Researcher: Which surface does the binder cover? The target is a Protofrankia protein containing a type I restriction enzyme R protein N-terminal domain.

Target: MERAVANTDEVESGAPDPDAPLESIAEDEIFDYITGRPVKQTEKEKVRQRVARALFHEYGIAVDDMQPDFPIPAGAGAERRRVRKADIAVFAHEASHTVENLRRVVVCKPEPKTTKVAKIRSHEQAQKDLDELQELMGYEDLPQLRYGLWTNDHDLFFLYKDVHRFGVNFEPRADWPLADESVGSRSVGRLHGPAAPRRGVQAEDQLPALSQLHPR

Starting binder, a 68-residue minibinder: QRMSRRELRREIRNIRRRIARLEAEWQRDVAAARSSGNRPGYRRISRFYRKRLDKLYEQLNRLLRQLR

This is the structural model for those sequences.
Amino acid sequence: MERAVANTDEVESGAPDPDAPLESIAEDEIFDYITGRPVKQTEKEKVRQRVARALFHEYGIAVDDMQPDFPIPAGAGAERRRVRKADIAVFAHEASHTVENLRRVVVCKPEPKTTKVAKIRSHEQAQKDLDELQELMGYEDLPQLRYGLWTNDHDLFFLYKDVHRFGVNFEPRADWPLADESVGSRSVGRLHGPAAPRRGVQAEDQLPALSQLHPR
Amino acid sequence: QRMSRRELRREIRNIRRRIARLEAEWQRDVAAARSSGNRPGYRRISRFYRKRLDKLYEQLNRLLRQLR
């Protein structure tokens, strides 16, 4: 109960204070829900703002436990020059914003321009989207990271990082746990699929719910 | 159309109050659905609130741009 109360404290939220000083913004800016500062308005940024609000109101994740544009350590090898960032990082409640405390990551993409495009997704495209999220989550120095979300505000791809003694498996999920739910307990018993899924390929075989996330 | 600065300040305050009220309602409705174990239900609840909040934030941003 105490954690839920802390997660519902509107004083901690990014929601606007009706009595806050009036600050103008530029024509190409919006306020960032997480930091409270102006950011450039792009289609991707609009998605990030909507997701940030949903993380707080739907999942109970405190705004102070979120950080936009969090850098993910580069892996060894060919990708070390590319700085990867989580569009939203979620940390352990009231913890410092470090890789050791990182629990969840979000990849945000611009909203599709038409609903036809959002409704017509190939398995190949869905797999590429999950591969991108999986690559972000798979860097070796992320010891506590378990949950990922890829979204363009029409599609929601949830990924669970199942860490065990002999390696890591990535498993598609229908949702994330709420902030006050135990990490991973509900999902472990249900993930033995009909054919022990292979990493990367399994995402294609287990995306039966993609269309159910489109608004009508 | 064009509002005076006093009118803008009043409208911005009103929109901020509406946003705060709607967000509190969202959290309350999700908490109720969560307590009943109705997980698909709170997704529908969240879609309703996201749409309405998106409109209010757009309206707020338009008013804030006019303060210049």

Modeller: Its two helices cover the target's loop around P16 and L22, the stretch from I25 to F31, and a helical face running from R50 to E58. All structures and outcomes here are computed predictions, not measurements.

Researcher: With that binder as the reference, what does R13E+A20M do?

Modeller: It is predicted to be neutral. In the first helix, binder R13 gives up its salt bridge to target D19, and M20 makes no lasting contact where alanine grazed target P16. The pose shifts away from contacts with target P18, apparently at little cost.

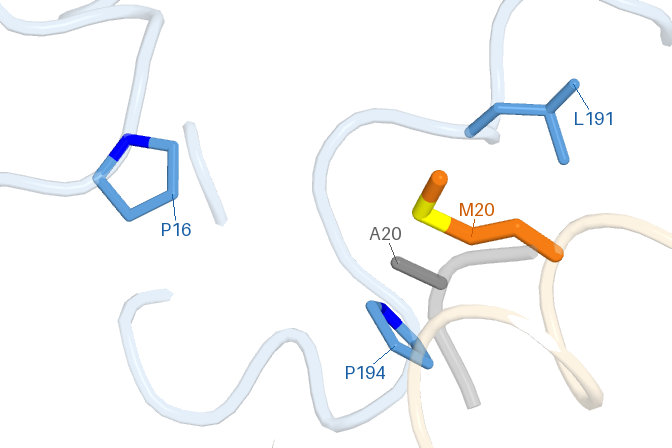
A20M near target P16, L191 and P194, with the old side chain gray, the new one orange and the target blue. Here and below, any dashes link polar atoms that lie close in one sampled model; the text counts only contacts that most of the models share.

Researcher: And A24E+L64I?

Modeller: That mutant ranks worse. Binder position 24 stays off the target. In the second helix, L64 rests against target I25 and F31, whereas isoleucine keeps F31 but trades I25 for S24. Branching near the backbone may fit poorly here, though the paired swaps leave that uncertain.

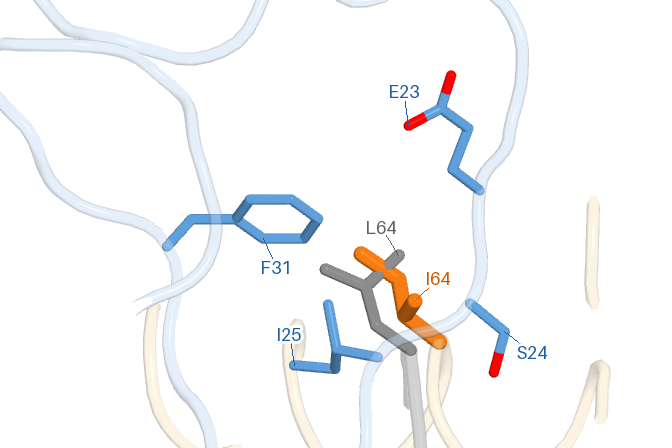
L64I beside target S24, I25 and F31.

Researcher: What about I12D+R43H?

Modeller: The modelled interaction gets weaker. Binder D12 still meets target L22, but puts a charge against a hydrophobic side chain. H43 lies against target F158, replacing arginine's salt bridge to D175, and the pose moves. Either swap could be responsible.

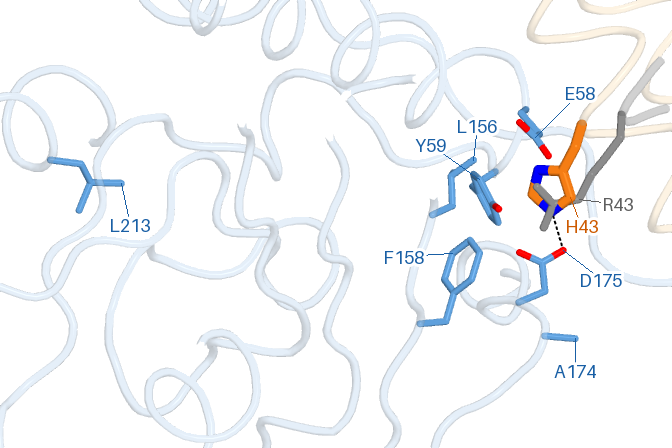
R43H with target F158 and D175.

Researcher: How does E23R+Y42R fare?

Modeller: Predicted affinity is lower. Binder R23 still touches target H57 but lacks glutamate's hydrogen bond to it, while position 42 moves from target E58 to L178. In the shifted pose, binder D54 also loses its salt bridge to target R50.

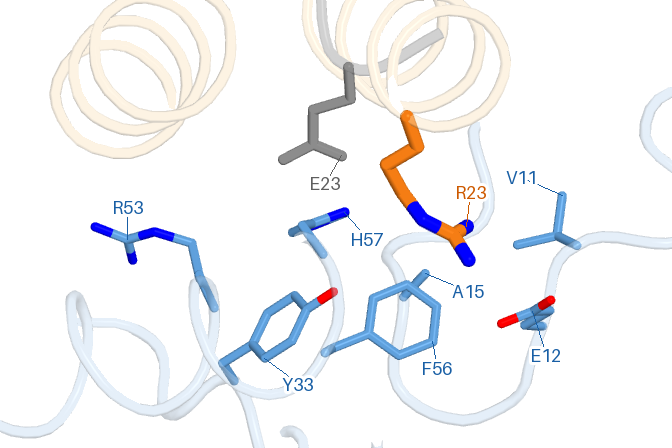
E23R among target A15, F56 and H57.

Researcher: And E23L alone?

Modeller: It ranks worse too. Leucine sits against target A15 and H57 but cannot form the hydrogen bond. Both replacements lose that bond, suggesting that this position needs an acceptor.

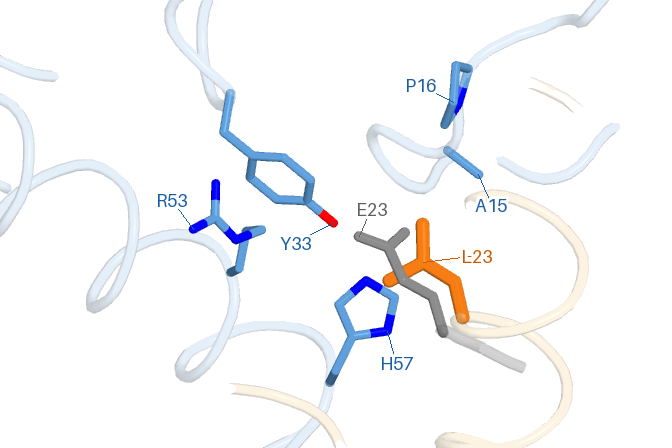
E23L next to target A15 and H57.

Researcher: What comes of A24S+R43L?

Modeller: The ranking is essentially unchanged. Binder position 24 remains out of contact, and L43 loses the salt bridge to target D175 without finding another partner. That bridge looks dispensable.

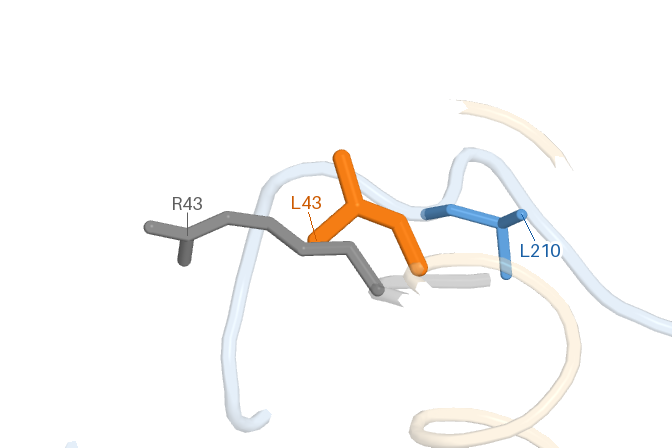
R43L near target L210, with the old binder overlaid on the new pose.

Researcher: What does A24E do by itself?

Modeller: It is predicted to be neutral, and neither side chain holds on to the target. That points to L64I as the likely cause of the earlier pair's decline.

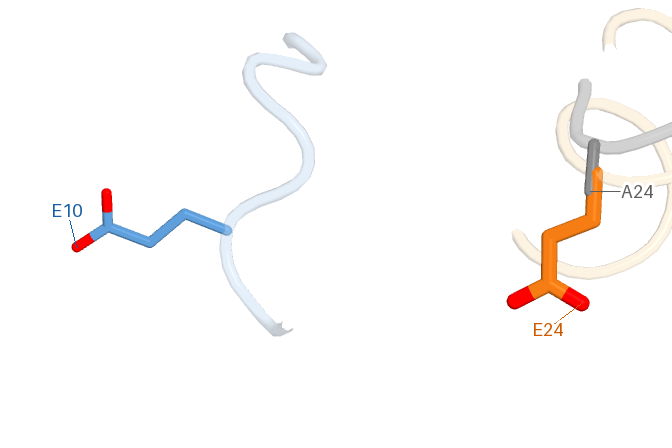
A24E near target E10.

Researcher: How about I12E+R65E?

Modeller: This mutant ranks far worse and has no reliable pose, so its contacts are unknown. In the reference, binder I12 leans on target L22, and R65 hydrogen-bonds to target Q41 and the backbone of E27 and E29. Glutamate cannot donate those bonds and would face acidic neighbours, but a charge beside L22 could also contribute.

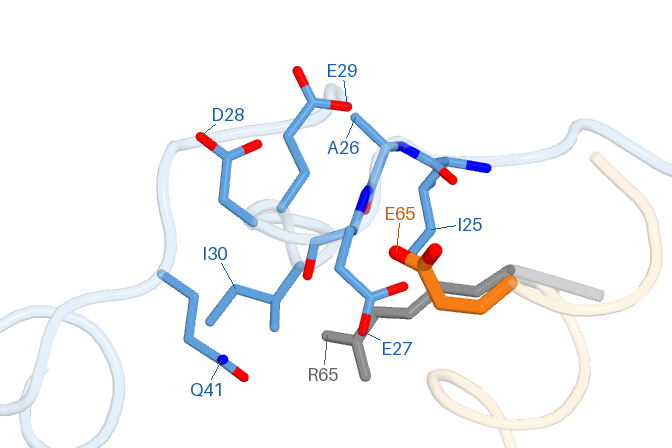
R65E overlaid on the reference pose, with target E27, E29 and Q41.

Researcher: What happens with S35A+L64H?

Modeller: The modelled interaction gets stronger, and this mutant becomes the reference. Binder position 35 makes no steady contact either way. H64 keeps leucine's packing against target I25 and F31 and adds a hydrogen bond to the backbone of target E23. As the pose shifts, its own backbone also bonds to that of I25. Packing combined with polar bonding plausibly explains the gain, though H64 is not tested alone.

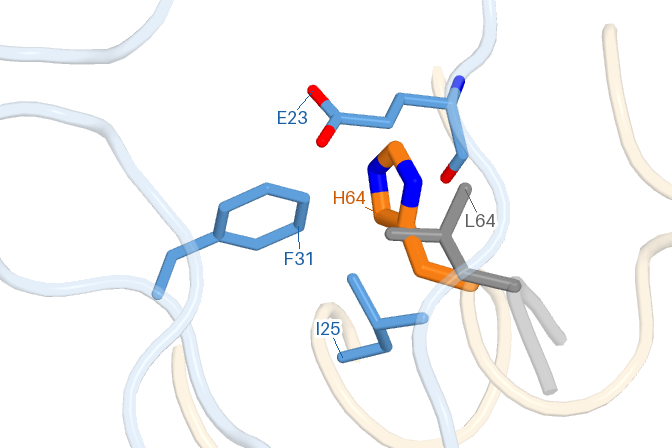
L64H with target E23, I25 and F31.

Researcher: And R16Q+Y42R on that reference?

Modeller: The pair is predicted to be beneficial, and both swaps carry forward. Binder Q16 only brushes target P16, giving up arginine's bonds to the loop backbone. Position 42 leaves target R198 and forms salt bridges with E58 and D175, an acidic patch suited to arginine. Binder W26 also settles against target R53 and A54. Neither swap can take sole credit, and Y42R ranked worse when paired with E23R, so context may matter.

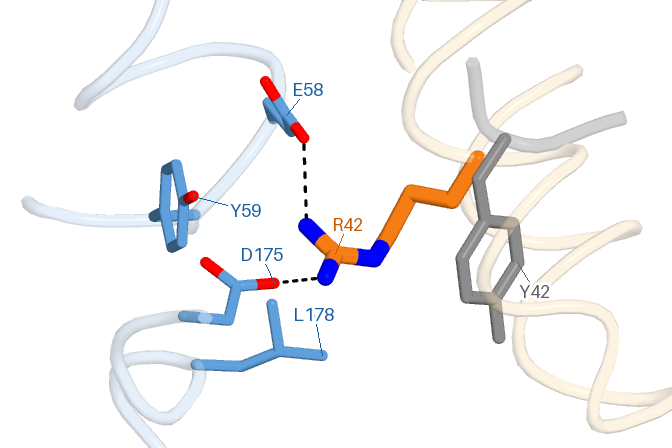
Y42R with target E58, D175 and L178, the old binder overlaid on the new pose.

Researcher: What is the effect of Q16W+R34S?

Modeller: It lowers predicted affinity. Binder W16 gains packing against target P16, A196 and P197, but S34 loses arginine's salt bridge to target D180 and hardly reaches L178. The pose shifts, and the costs of added bulk and lost reach cannot be separated.

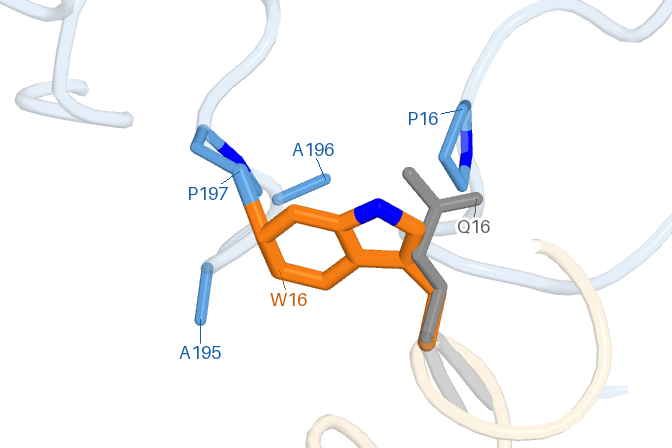
Q16W by target P16, A196 and P197, with the old binder overlaid on the new pose.

Researcher: What about D54Y?

Modeller: It is predicted to be strongly deleterious. Binder D54 forms salt bridges with target R50 and R53, while tyrosine merely lies against target K46 and R50. The binder shifts, and its N61 and H64 lose bonds to the target backbone. The negative charge appears to hold the second helix in place.

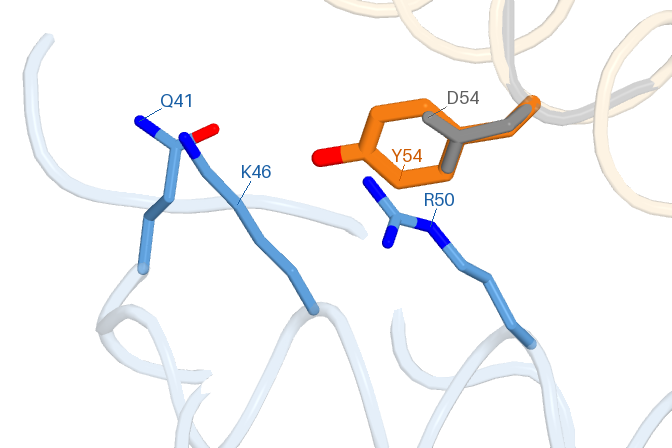
D54Y facing target Q41, K46 and R50.

Researcher: And R65L?

Modeller: The modelled interaction gets much weaker. Leucine keeps only a contact with target E27, losing the hydrogen bonds to Q41 and the E27 and E29 backbone. The same bonds from binder N61 and H64 disappear again. Arginine's reach and hydrogen-bond donors seem central, which also fits the result with I12E+R65E.

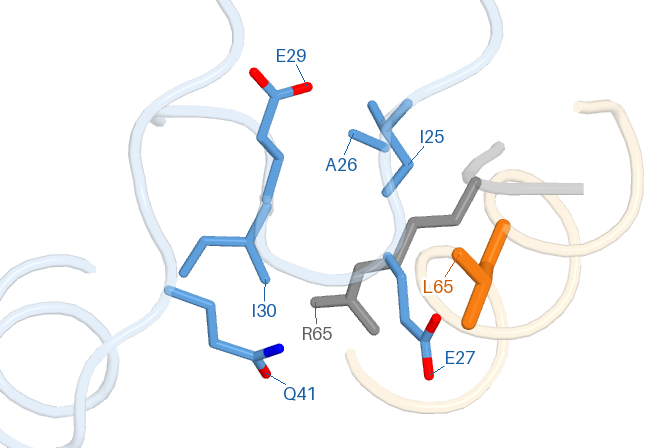
R65L beside target E27, E29 and Q41.

Researcher: How does Y57W+R68N compare?

Modeller: It ranks worse. Binder W57 keeps tyrosine's contacts with target Y33 and R53 and adds P16, while terminal N68 gains hydrogen bonds to target S24 and the I25 backbone. Those gains don't explain the decline. The shifted pose might, since binder W26 leaves target R53 and A54, and binder Q27 loses its packing on target H57.

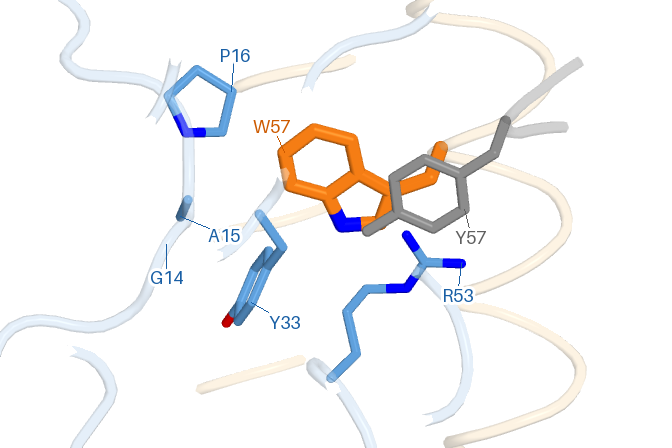
Y57W among target P16, Y33 and R53.

Researcher: What does V30M give?

Modeller: Predicted affinity is higher, so the swap is kept. Binder V30 rests on target E58, yet methionine only skims H57 and E58, so direct contact doesn't account for the gain. The benefit may come from the changed pose, in which binder E23 hydrogen-bonds to target Y33 and binder Q16 sits against target P16.

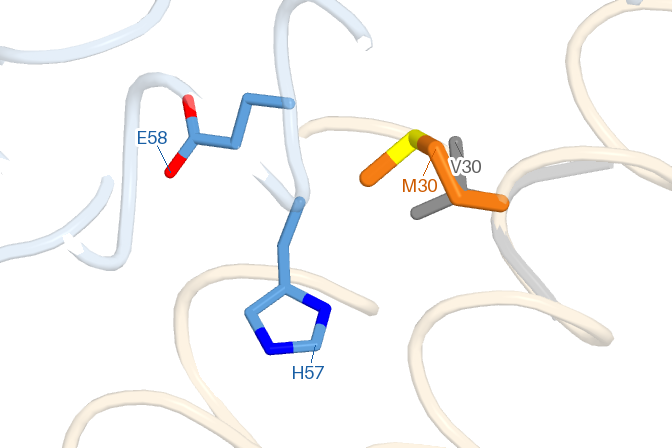
V30M near target H57 and E58, with the old binder overlaid on the new pose.

Researcher: Which design is best overall?

Modeller: That mutant, which carries R16Q+V30M+S35A+Y42R+L64H. It ranks far better than the start, and its interface is predicted with confidence.

Final binder: QRMSRRELRREIRNIQRRIARLEAEWQRDMAAARASGNRPGRRRISRFYRKRLDKLYEQLNRLHRQLR

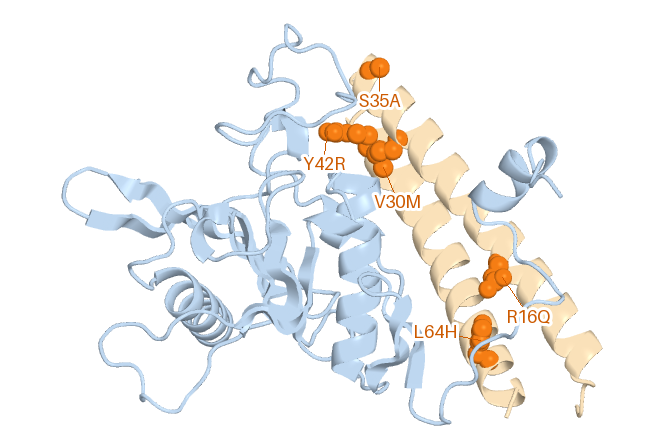
The final complex, with the target pale blue, the binder pale orange and side chains that differ from the start as orange spheres.

Researcher: So what does this target want from a binder?

Modeller: The predictions most clearly favor two anchors on the second helix: aspartate at 54 against target R50 and R53, and arginine at 65 bonding to target Q41 and the E27 and E29 backbone. Nearby, they support histidine at 64, which both packs and hydrogen-bonds, with binder N61 bonding to the target F31 backbone and binder Y57 against target Y33 and R53.

On the first helix, they favor an acceptor such as glutamate at 23, methionine at 30 and probably a hydrophobic side chain at 12 against target L22. Binder W26, Q27 and R34 cover the target's F56 to E58 stretch. Binder R42 is retained, but its salt bridges do not persist in the final pose, and positions 13, 20, 24 and 43 look tolerant.

The predictions argue against replacing the charges at 23, 54 or 65 with hydrophobic side chains or opposite charges, and probably against isoleucine at 64. Extra contacts alone are a poor guide, since both tryptophan mutants add some and still rank worse.